Researcher: The target is bacterial 2-C-methyl-D-erythritol 2,4-cyclodiphosphate synthase, an enzyme of isoprenoid precursor synthesis. Its site consists mostly of loops, and facing it is a helical minibinder of 64 residues.

The target sequence is: MNIKTGIGQDSHRFEKENGKPLLLAGIEFTHPFGLEGNSDADVVFHSITNSISSVTGINILGSVADQLAQKGHKDSSEYLNLALNDLGEWKINHIAIAIECQVPKISPQIDAMKENIAQICKINISDIGITATTGEDLTAFGRGEGIQVITIITVIKS

The starting binder is: QNYTRAEREVIKEALRRRLDALLAIYRRLAALRLEGEERARAEAARDRVIEAMYDIQKQIRALQ

Predicted structure:
């Protein structure tokens, strides 16, 4: 049995004016501002995508995602699916997600987020962990300027 | 609701003015550096302002 660990990070500023909804793992949160970006800016899906890319060595966020967004493909689950296809025979064993933001409150939606991730990644919800912290005003994310997500995955291959 | 296009724009503009006022309150609350019980109260007030802003945003979306 072979094991690899991937890590991915993404962060985005909140928009300054009302615009797109705030989507985290495909779940709309009770917040008046979305995140800046060319896509739906789902920073959770982006972070998972980056963690997979760190295993495969194949970048999805960047030129590939930008080209897709320019063509109107702004759903970040599409970028995640591209990265999942790159895993080949590697299977996701566990996903650990750490979120830092002053707002919104994450905990009420953690179960819904896990369910959506499990469906897309085709793993059990029990293999997904999500933790969140407000950052204690110590960082830009803790001061409400944006959201940071760090994702670690463990993948296995028989 | 069966509003004309002109009526929708008038209503949306009123909602945007209310949203701007709430945004100013949100920014003042977010700038406070408080501790203990005062911090908890300020965070609760901020959360209520967020909910109010989101509700207005939903009303604006419904008038598209």
């Amino acid at each position: 049995m072979n094991i690899k660990t991937g890590i991915g990070q993404d962060s985005h500023r909140f928009e300054k004016e009302n615009g797109k909804p705030l989507l985290l793992a495909g779940i709309e949160f009770t917040h008046p501002f979305g995140l800046e970006g060319n896509s739906d800016a789902d920073v959770v899906f982006h972070s998972i995508t980056n963690s997979i890319s760190s295993v495969t060595g194949i970048n999805i966020l960047g030129s590939v995602a930008d080209q897709l967004a320019q063509k109107g493909h702004k759903d970040s689950s599409e970028y995640l699916n591209l990265a999942l296809n790159d895993l080949g025979e590697w299977k996701i064993n566990h996903i650990a997600i750490a979120i830092e933001c002053q707002v919104p409150k994450i905990s009420p939606q953690i179960d819904a987020m896990k369910e959506n991730i499990a469906q897309i990644c085709k793993i059990n919800i029990s293999d997904i962990g999500i933790t969140a912290t407000t950052g204690e005003d110590l960082t830009a994310f803790g001061r409400g300027e944006g959201i940071q997500v760090i994702t670690i995955i463990t993948v296995i291959k028989s | 609701q069966n509003y004309t296009r002109a009526e929708r724009e008038v209503i949306k503009e009123a909602l945007r003015r209310r949203l701007d006022a709430l945004l100013a309150i949100y920014r003042r609350l977010a700038a406070l550096r408080l501790e203990g019980e005062e911090r908890a109260r300020a965070e609760a007030a901020r959360d209520r302002v967020i909910e109010a802003m989101y509700d207005i945003q939903k009303q604006i979306r419904a008038l598209q």

Modeller: All structures here are computed models, and the outcomes drawn from them are predictions rather than measurements. Each variant makes one substitution in the best design so far, called the template, and is compared with it.

Researcher: I'm tempted to drop glutamine 57 to glutamate from the panel. Would that mean missing a better binder?

Modeller: No, drop it; predicted binding declines sharply. In the template, Gln57 on the binder's second helix rests against target Asn18. Glutamate keeps roughly that shape but adds a negative charge and removes a hydrogen-bond donor. Either could matter, though the variant has no reliable placement on the target to inspect.

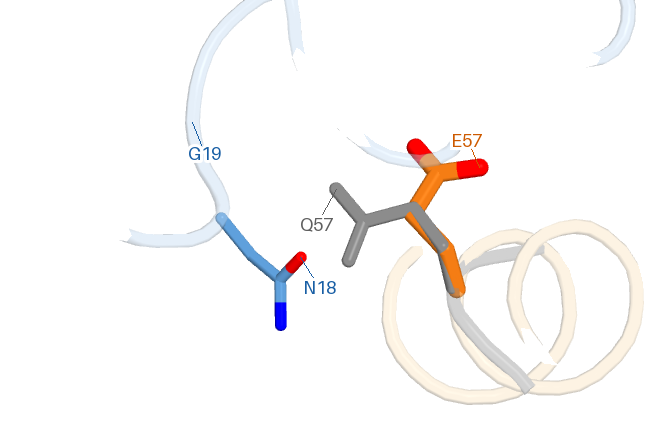
Glutamine 57 to glutamate, overlaid on the template's pose, with the old side chain gray, the new one orange, and target Asn18 and Gly19 blue. Dashes in these pictures mark polar contacts in a single prediction; only those that persist from model to model count as bonds in the text.

Researcher: Is the glutamine 57 to phenylalanine variant worse at binding than the template?

Modeller: Yes, it is predicted to be far worse. With an aromatic ring replacing the amide beside target Asn18, no convincing complex emerges. Since both an acid and a bulky hydrophobe fare badly, I infer that a neutral, polar side chain suits this spot.

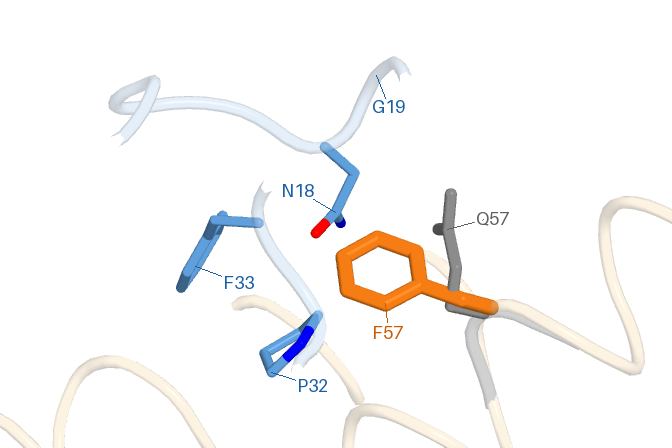
Glutamine 57 to phenylalanine, overlaid on the template's pose, with target Asn18, Gly19, Pro32 and Phe33.

Researcher: Is binding lower or higher after leucine 23 to tyrosine?

Modeller: Higher, by prediction, so this becomes the template. Leu23, on the binder's first helix, lies against target Phe33. Tyrosine keeps that contact and also reaches target Lys16, plausibly because its ring offers a broader surface. Binder Asp20 gains a salt bridge to that lysine, and binder Tyr54 and Arg61 now meet target Pro32 and Pro21, respectively, while binder Gln57 leaves target Asn18.

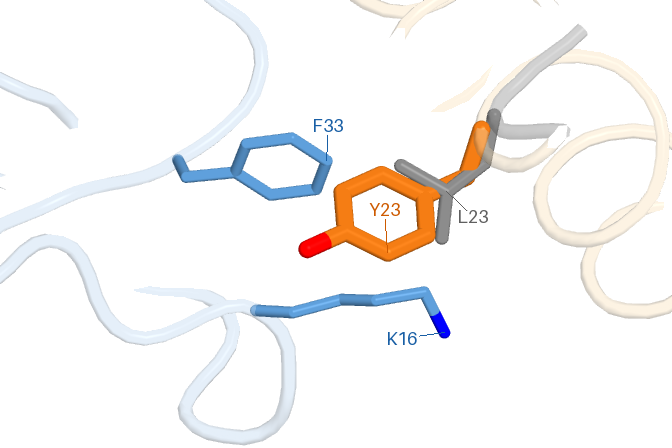
Leucine 23 to tyrosine, with target Lys16 and Phe33.

Researcher: Is arginine 39 to tyrosine tolerated without loss of affinity?

Modeller: No, modelled affinity drops. Arg39, on the binder's second helix, forms a salt bridge with target Asp137, whereas the uncharged tyrosine finds no lasting partner. Binder Arg33 takes over the bridge and no longer sits near the like charge of target Arg143, but binder Arg46 and Ile50 both lose target Val103. That lost packing may explain the decline.

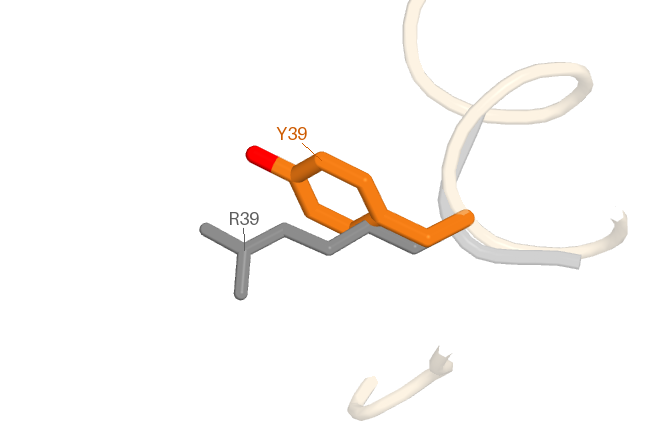
Arginine 39 to tyrosine, with the template overlaid on the variant's pose.

Researcher: Would I miss a better binder by dropping alanine 30 to valine?

Modeller: No, it is expected to bind about the same, and the template keeps alanine. Ala30, on the binder's first helix, only grazes target Gln102. Valine makes fuller contact there, apparently without adding enough to matter.

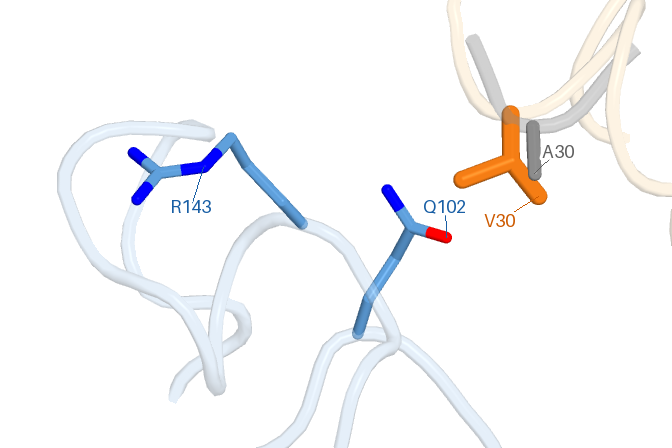
Alanine 30 to valine, with target Gln102 and Arg143.

Researcher: Does the arginine 61 to proline variant bind worse than the template?

Modeller: Yes, far worse in the predictions. Arg61, late in the binder's second helix, lies against target Pro21 and pairs with the negative charge of target Glu28. Proline removes the positive charge and may also disturb the helix, and the variant cannot be placed with confidence.

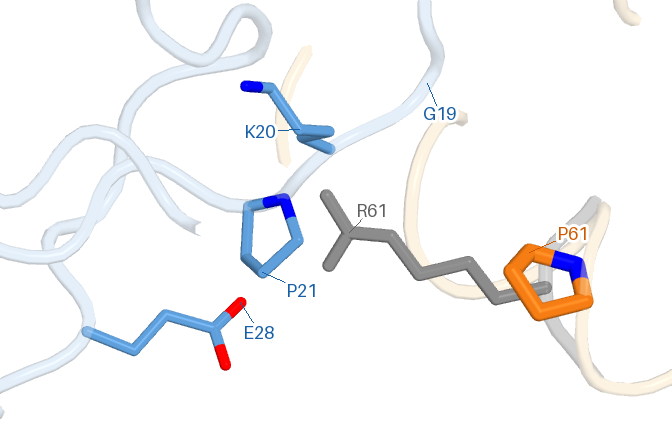
Arginine 61 to proline, overlaid on the template's pose, with target Gly19, Lys20, Pro21 and Glu28.

Researcher: After methionine 53 to valine, is binding lower or higher?

Modeller: Much lower, as computed. Met53, on the binder's second helix, nestles against target Pro32 and Phe33, while the variant has no well-defined bound arrangement. Short, branched valine probably cannot reach this hydrophobic patch as methionine does, and it is also less favorable in a helix.

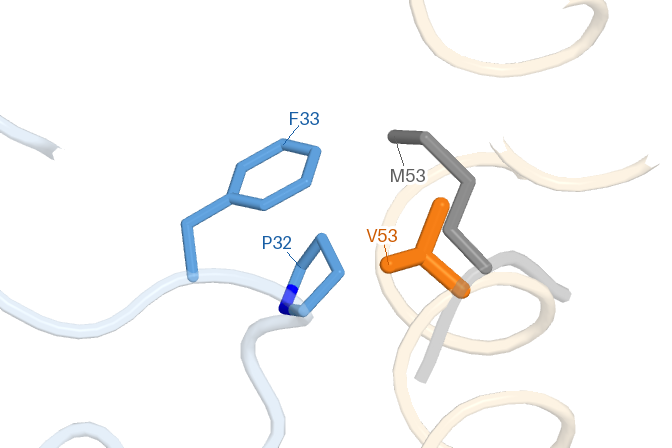
Methionine 53 to valine, overlaid on the template's pose, with target Pro32 and Phe33.

Researcher: Can the binder take aspartate 20 to glutamate without losing affinity?

Modeller: No, the predicted loss is large. Asp20, on the binder's first helix, has a salt bridge to target Lys16. Glutamate carries the same charge yet holds no consistent contact, and binder Tyr23 loses that lysine too. The extra methylene seems to upset a geometry on which both contacts depend.

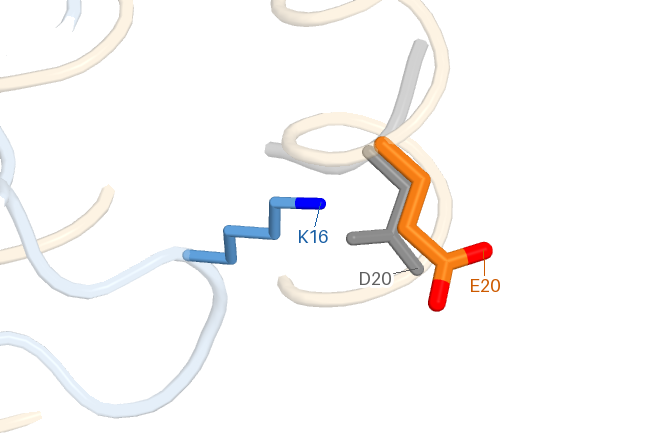
Aspartate 20 to glutamate, with target Lys16.

Researcher: Suppose I leave alanine 30 to leucine off the panel. Would I miss a better binder?

Modeller: Yes, keep it; it is predicted to bind better and becomes the template. Where alanine just brushes target Gln102, leucine reaches target Gly144, and Arg33 in the binder's loop gains a salt bridge to target Asp137. Since valine makes little difference, leucine's longer reach may be what counts.

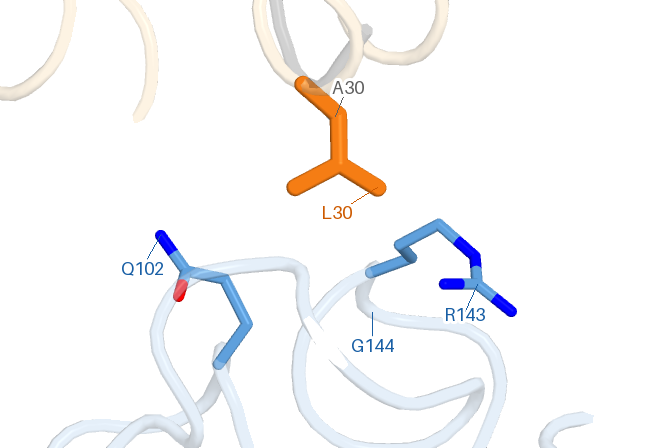
Alanine 30 to leucine, with target Gln102, Arg143 and Gly144.

Researcher: Is the arginine 16 to lysine variant a weaker binder than the template?

Modeller: No, they are comparable in the predictions, and arginine stays. Neither side chain at this first-helix position engages the target consistently, and the substitution preserves the positive charge.

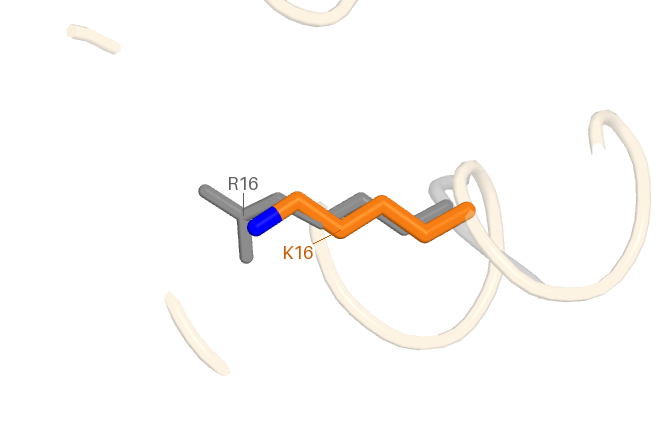
Arginine 16 to lysine, with no target residue near enough to show.

Researcher: Does isoleucine 50 to arginine leave binding lower or higher?

Modeller: Far lower, by prediction. Ile50, on the binder's second helix, fits against target His31 and Val103. With arginine, no dependable binding position is found. A long, charged side chain is probably hard to accommodate where a compact hydrophobe spans these target loops.

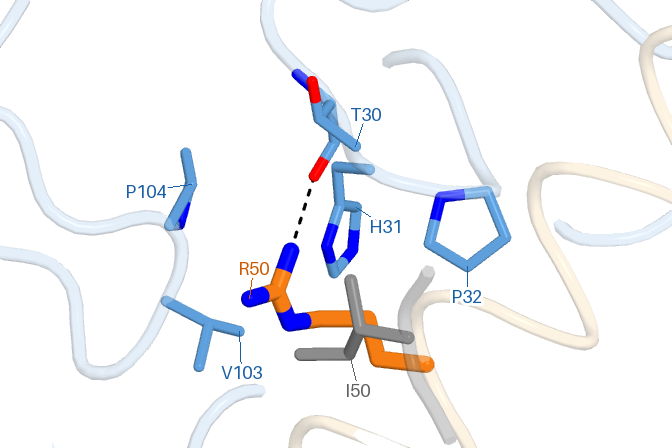
Isoleucine 50 to arginine, with target Thr30, His31, Pro32, Val103 and Pro104.

Researcher: Is tyrosine 26 to methionine tolerated with affinity intact?

Modeller: No, computed affinity falls steeply. Tyr26, on the binder's first helix, leans on target Phe33, whereas methionine keeps no stable contact. Being hydrophobic appears insufficient here; a flat, rigid ring may fit better against the target's own aromatic ring.

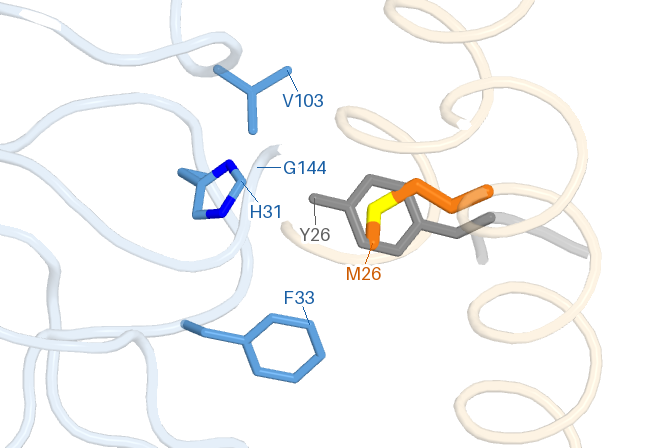
Tyrosine 26 to methionine, with target His31, Phe33, Val103 and Gly144.

Researcher: If I drop glutamate 13 to arginine, am I passing over a better binder?

Modeller: No, expected binding is about the same, so glutamate remains. This first-helix position has no persistent target contact before or after, which probably explains why even a charge reversal matters so little.

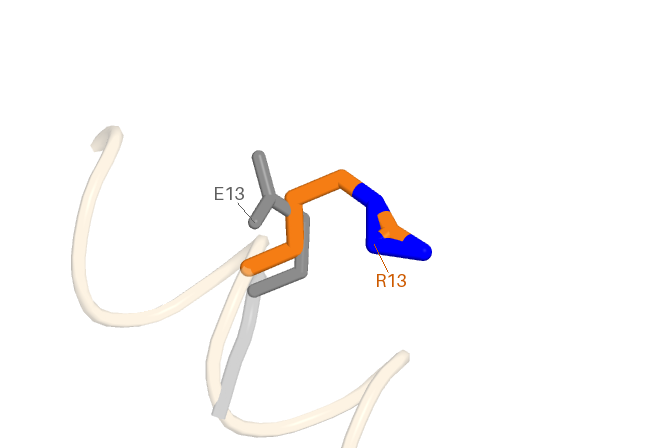
Glutamate 13 to arginine, with no target residue near enough to show.

Researcher: Is the tyrosine 54 to threonine variant worse at binding than the template?

Modeller: Yes, it is modelled as worse. Tyr54, on the binder's second helix, hydrogen-bonds to target Glu28 and covers target Thr30, His31 and Pro32. Threonine still touches Thr30 and His31 and adds a hydrogen bond to the His31 backbone, but loses Glu28 and Pro32. The new bond apparently cannot make up for the shorter reach.

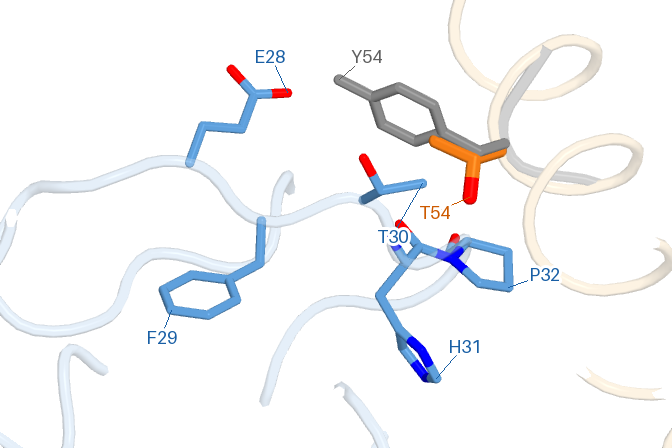
Tyrosine 54 to threonine, with target Glu28 through Pro32.

Researcher: Is binding lower or higher after leucine 30 to serine?

Modeller: Lower, in the predictions. Leucine's contact with target Gly144 goes, and small, polar serine only skims target Gln102. Binder Arg46 picks up Gln102, but binder Arg33 loses its bridge to target Asp137. This supports the inference that position 30 benefits from a longer hydrophobic side chain.

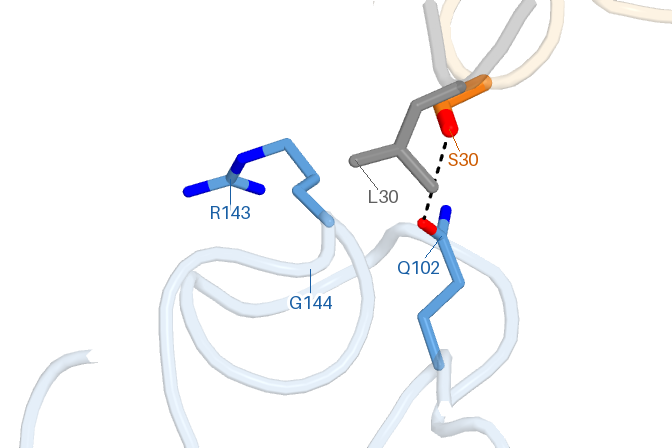
Leucine 30 to serine, with target Gln102, Arg143 and Gly144.

Researcher: Is arginine 61 to histidine tolerated without loss of affinity?

Modeller: No, predicted affinity is far lower. Arginine makes the salt bridge to target Glu28; with histidine, which is shorter and mostly uncharged, the binder's placement becomes uncertain. Histidine should disturb a helix much less than proline, so the missing long, positive side chain is a plausible cause common to both variants.

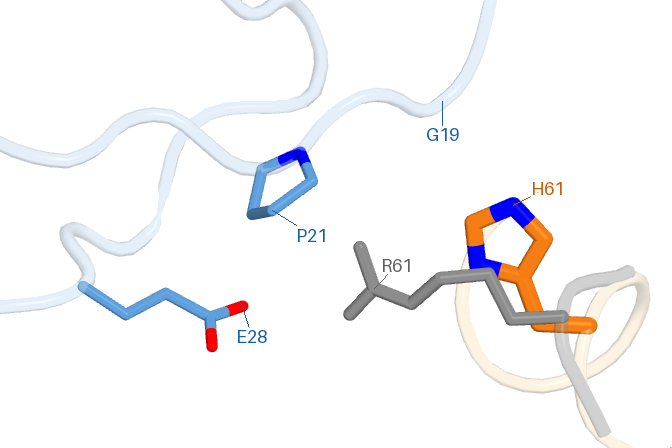
Arginine 61 to histidine, overlaid on the template's pose, with target Gly19, Pro21 and Glu28.

Researcher: I'm tempted to drop alanine 24 to proline. Would that mean missing a better binder?

Modeller: Yes, keep it; predicted binding improves, and it becomes the template. Neither residue at this first-helix position makes sustained contact with the target. Elsewhere, binder Tyr26, Leu30 and Ile50 gain target His31, Val103 and Pro32, respectively, while binder Tyr54 loses Pro32. Proline might bend the helix into a closer fit, but the contacts do not establish the cause.

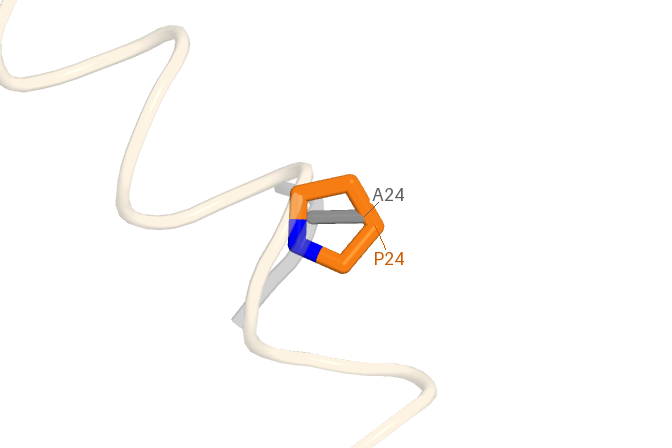
Alanine 24 to proline, with no target residue near enough to show.

Researcher: Which design is best overall?

Modeller: The one combining leucine 23 to tyrosine, alanine 30 to leucine and alanine 24 to proline. It is predicted to bind far better than the start, and its interface is modelled with confidence.

Its sequence is: QNYTRAEREVIKEALRRRLDALYPIYRRLLALRLEGEERARAEAARDRVIEAMYDIQKQIRALQ

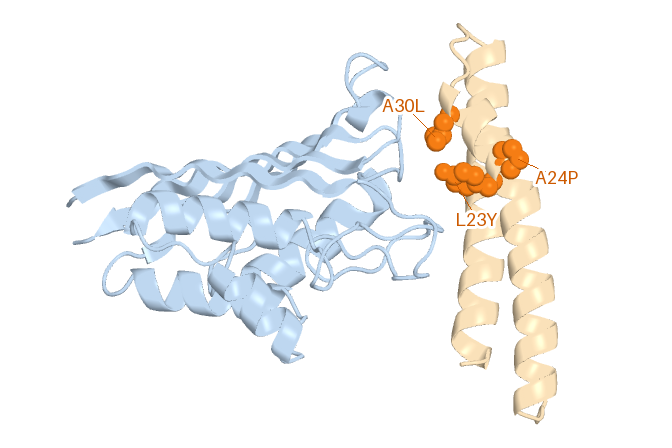
The whole final complex, with the target pale blue, the binder pale orange, and side chains that differ from the start as orange spheres.

Researcher: What does this target want from a binder?

Modeller: The predictions favor an aromatic and hydrophobic face over target His31, Pro32, Phe33 and Val103. On the binder, that means tyrosines at 23 and 26, a compact hydrophobe at 50 and a long, flexible one at 53. They also favor leucine's reach at 30, which ends up against target Gln102 and Val103.

Around that face, they favor polar partners of suitable length: binder Asp20 for target Lys16, binder Tyr54 and Arg61 for target Glu28, and the binder's neutral Gln57, which in the final model hydrogen-bonds to the backbone of target Pro32. Binder Arg33 and Asp47 pair with target Asp137 and Lys105, respectively, though no variant substitutes them. Arginine is preferred to tyrosine at binder position 39, proline at 24 seems to help indirectly, and 13 and 16 tolerate the substitutions tried.

The predictions argue against lengthening the binder's acid at 20, removing the rings at 26 or 54, shrinking 30 or 53, putting arginine at 50, making 57 acidic or aromatic, and giving up the long, positive side chain at 61.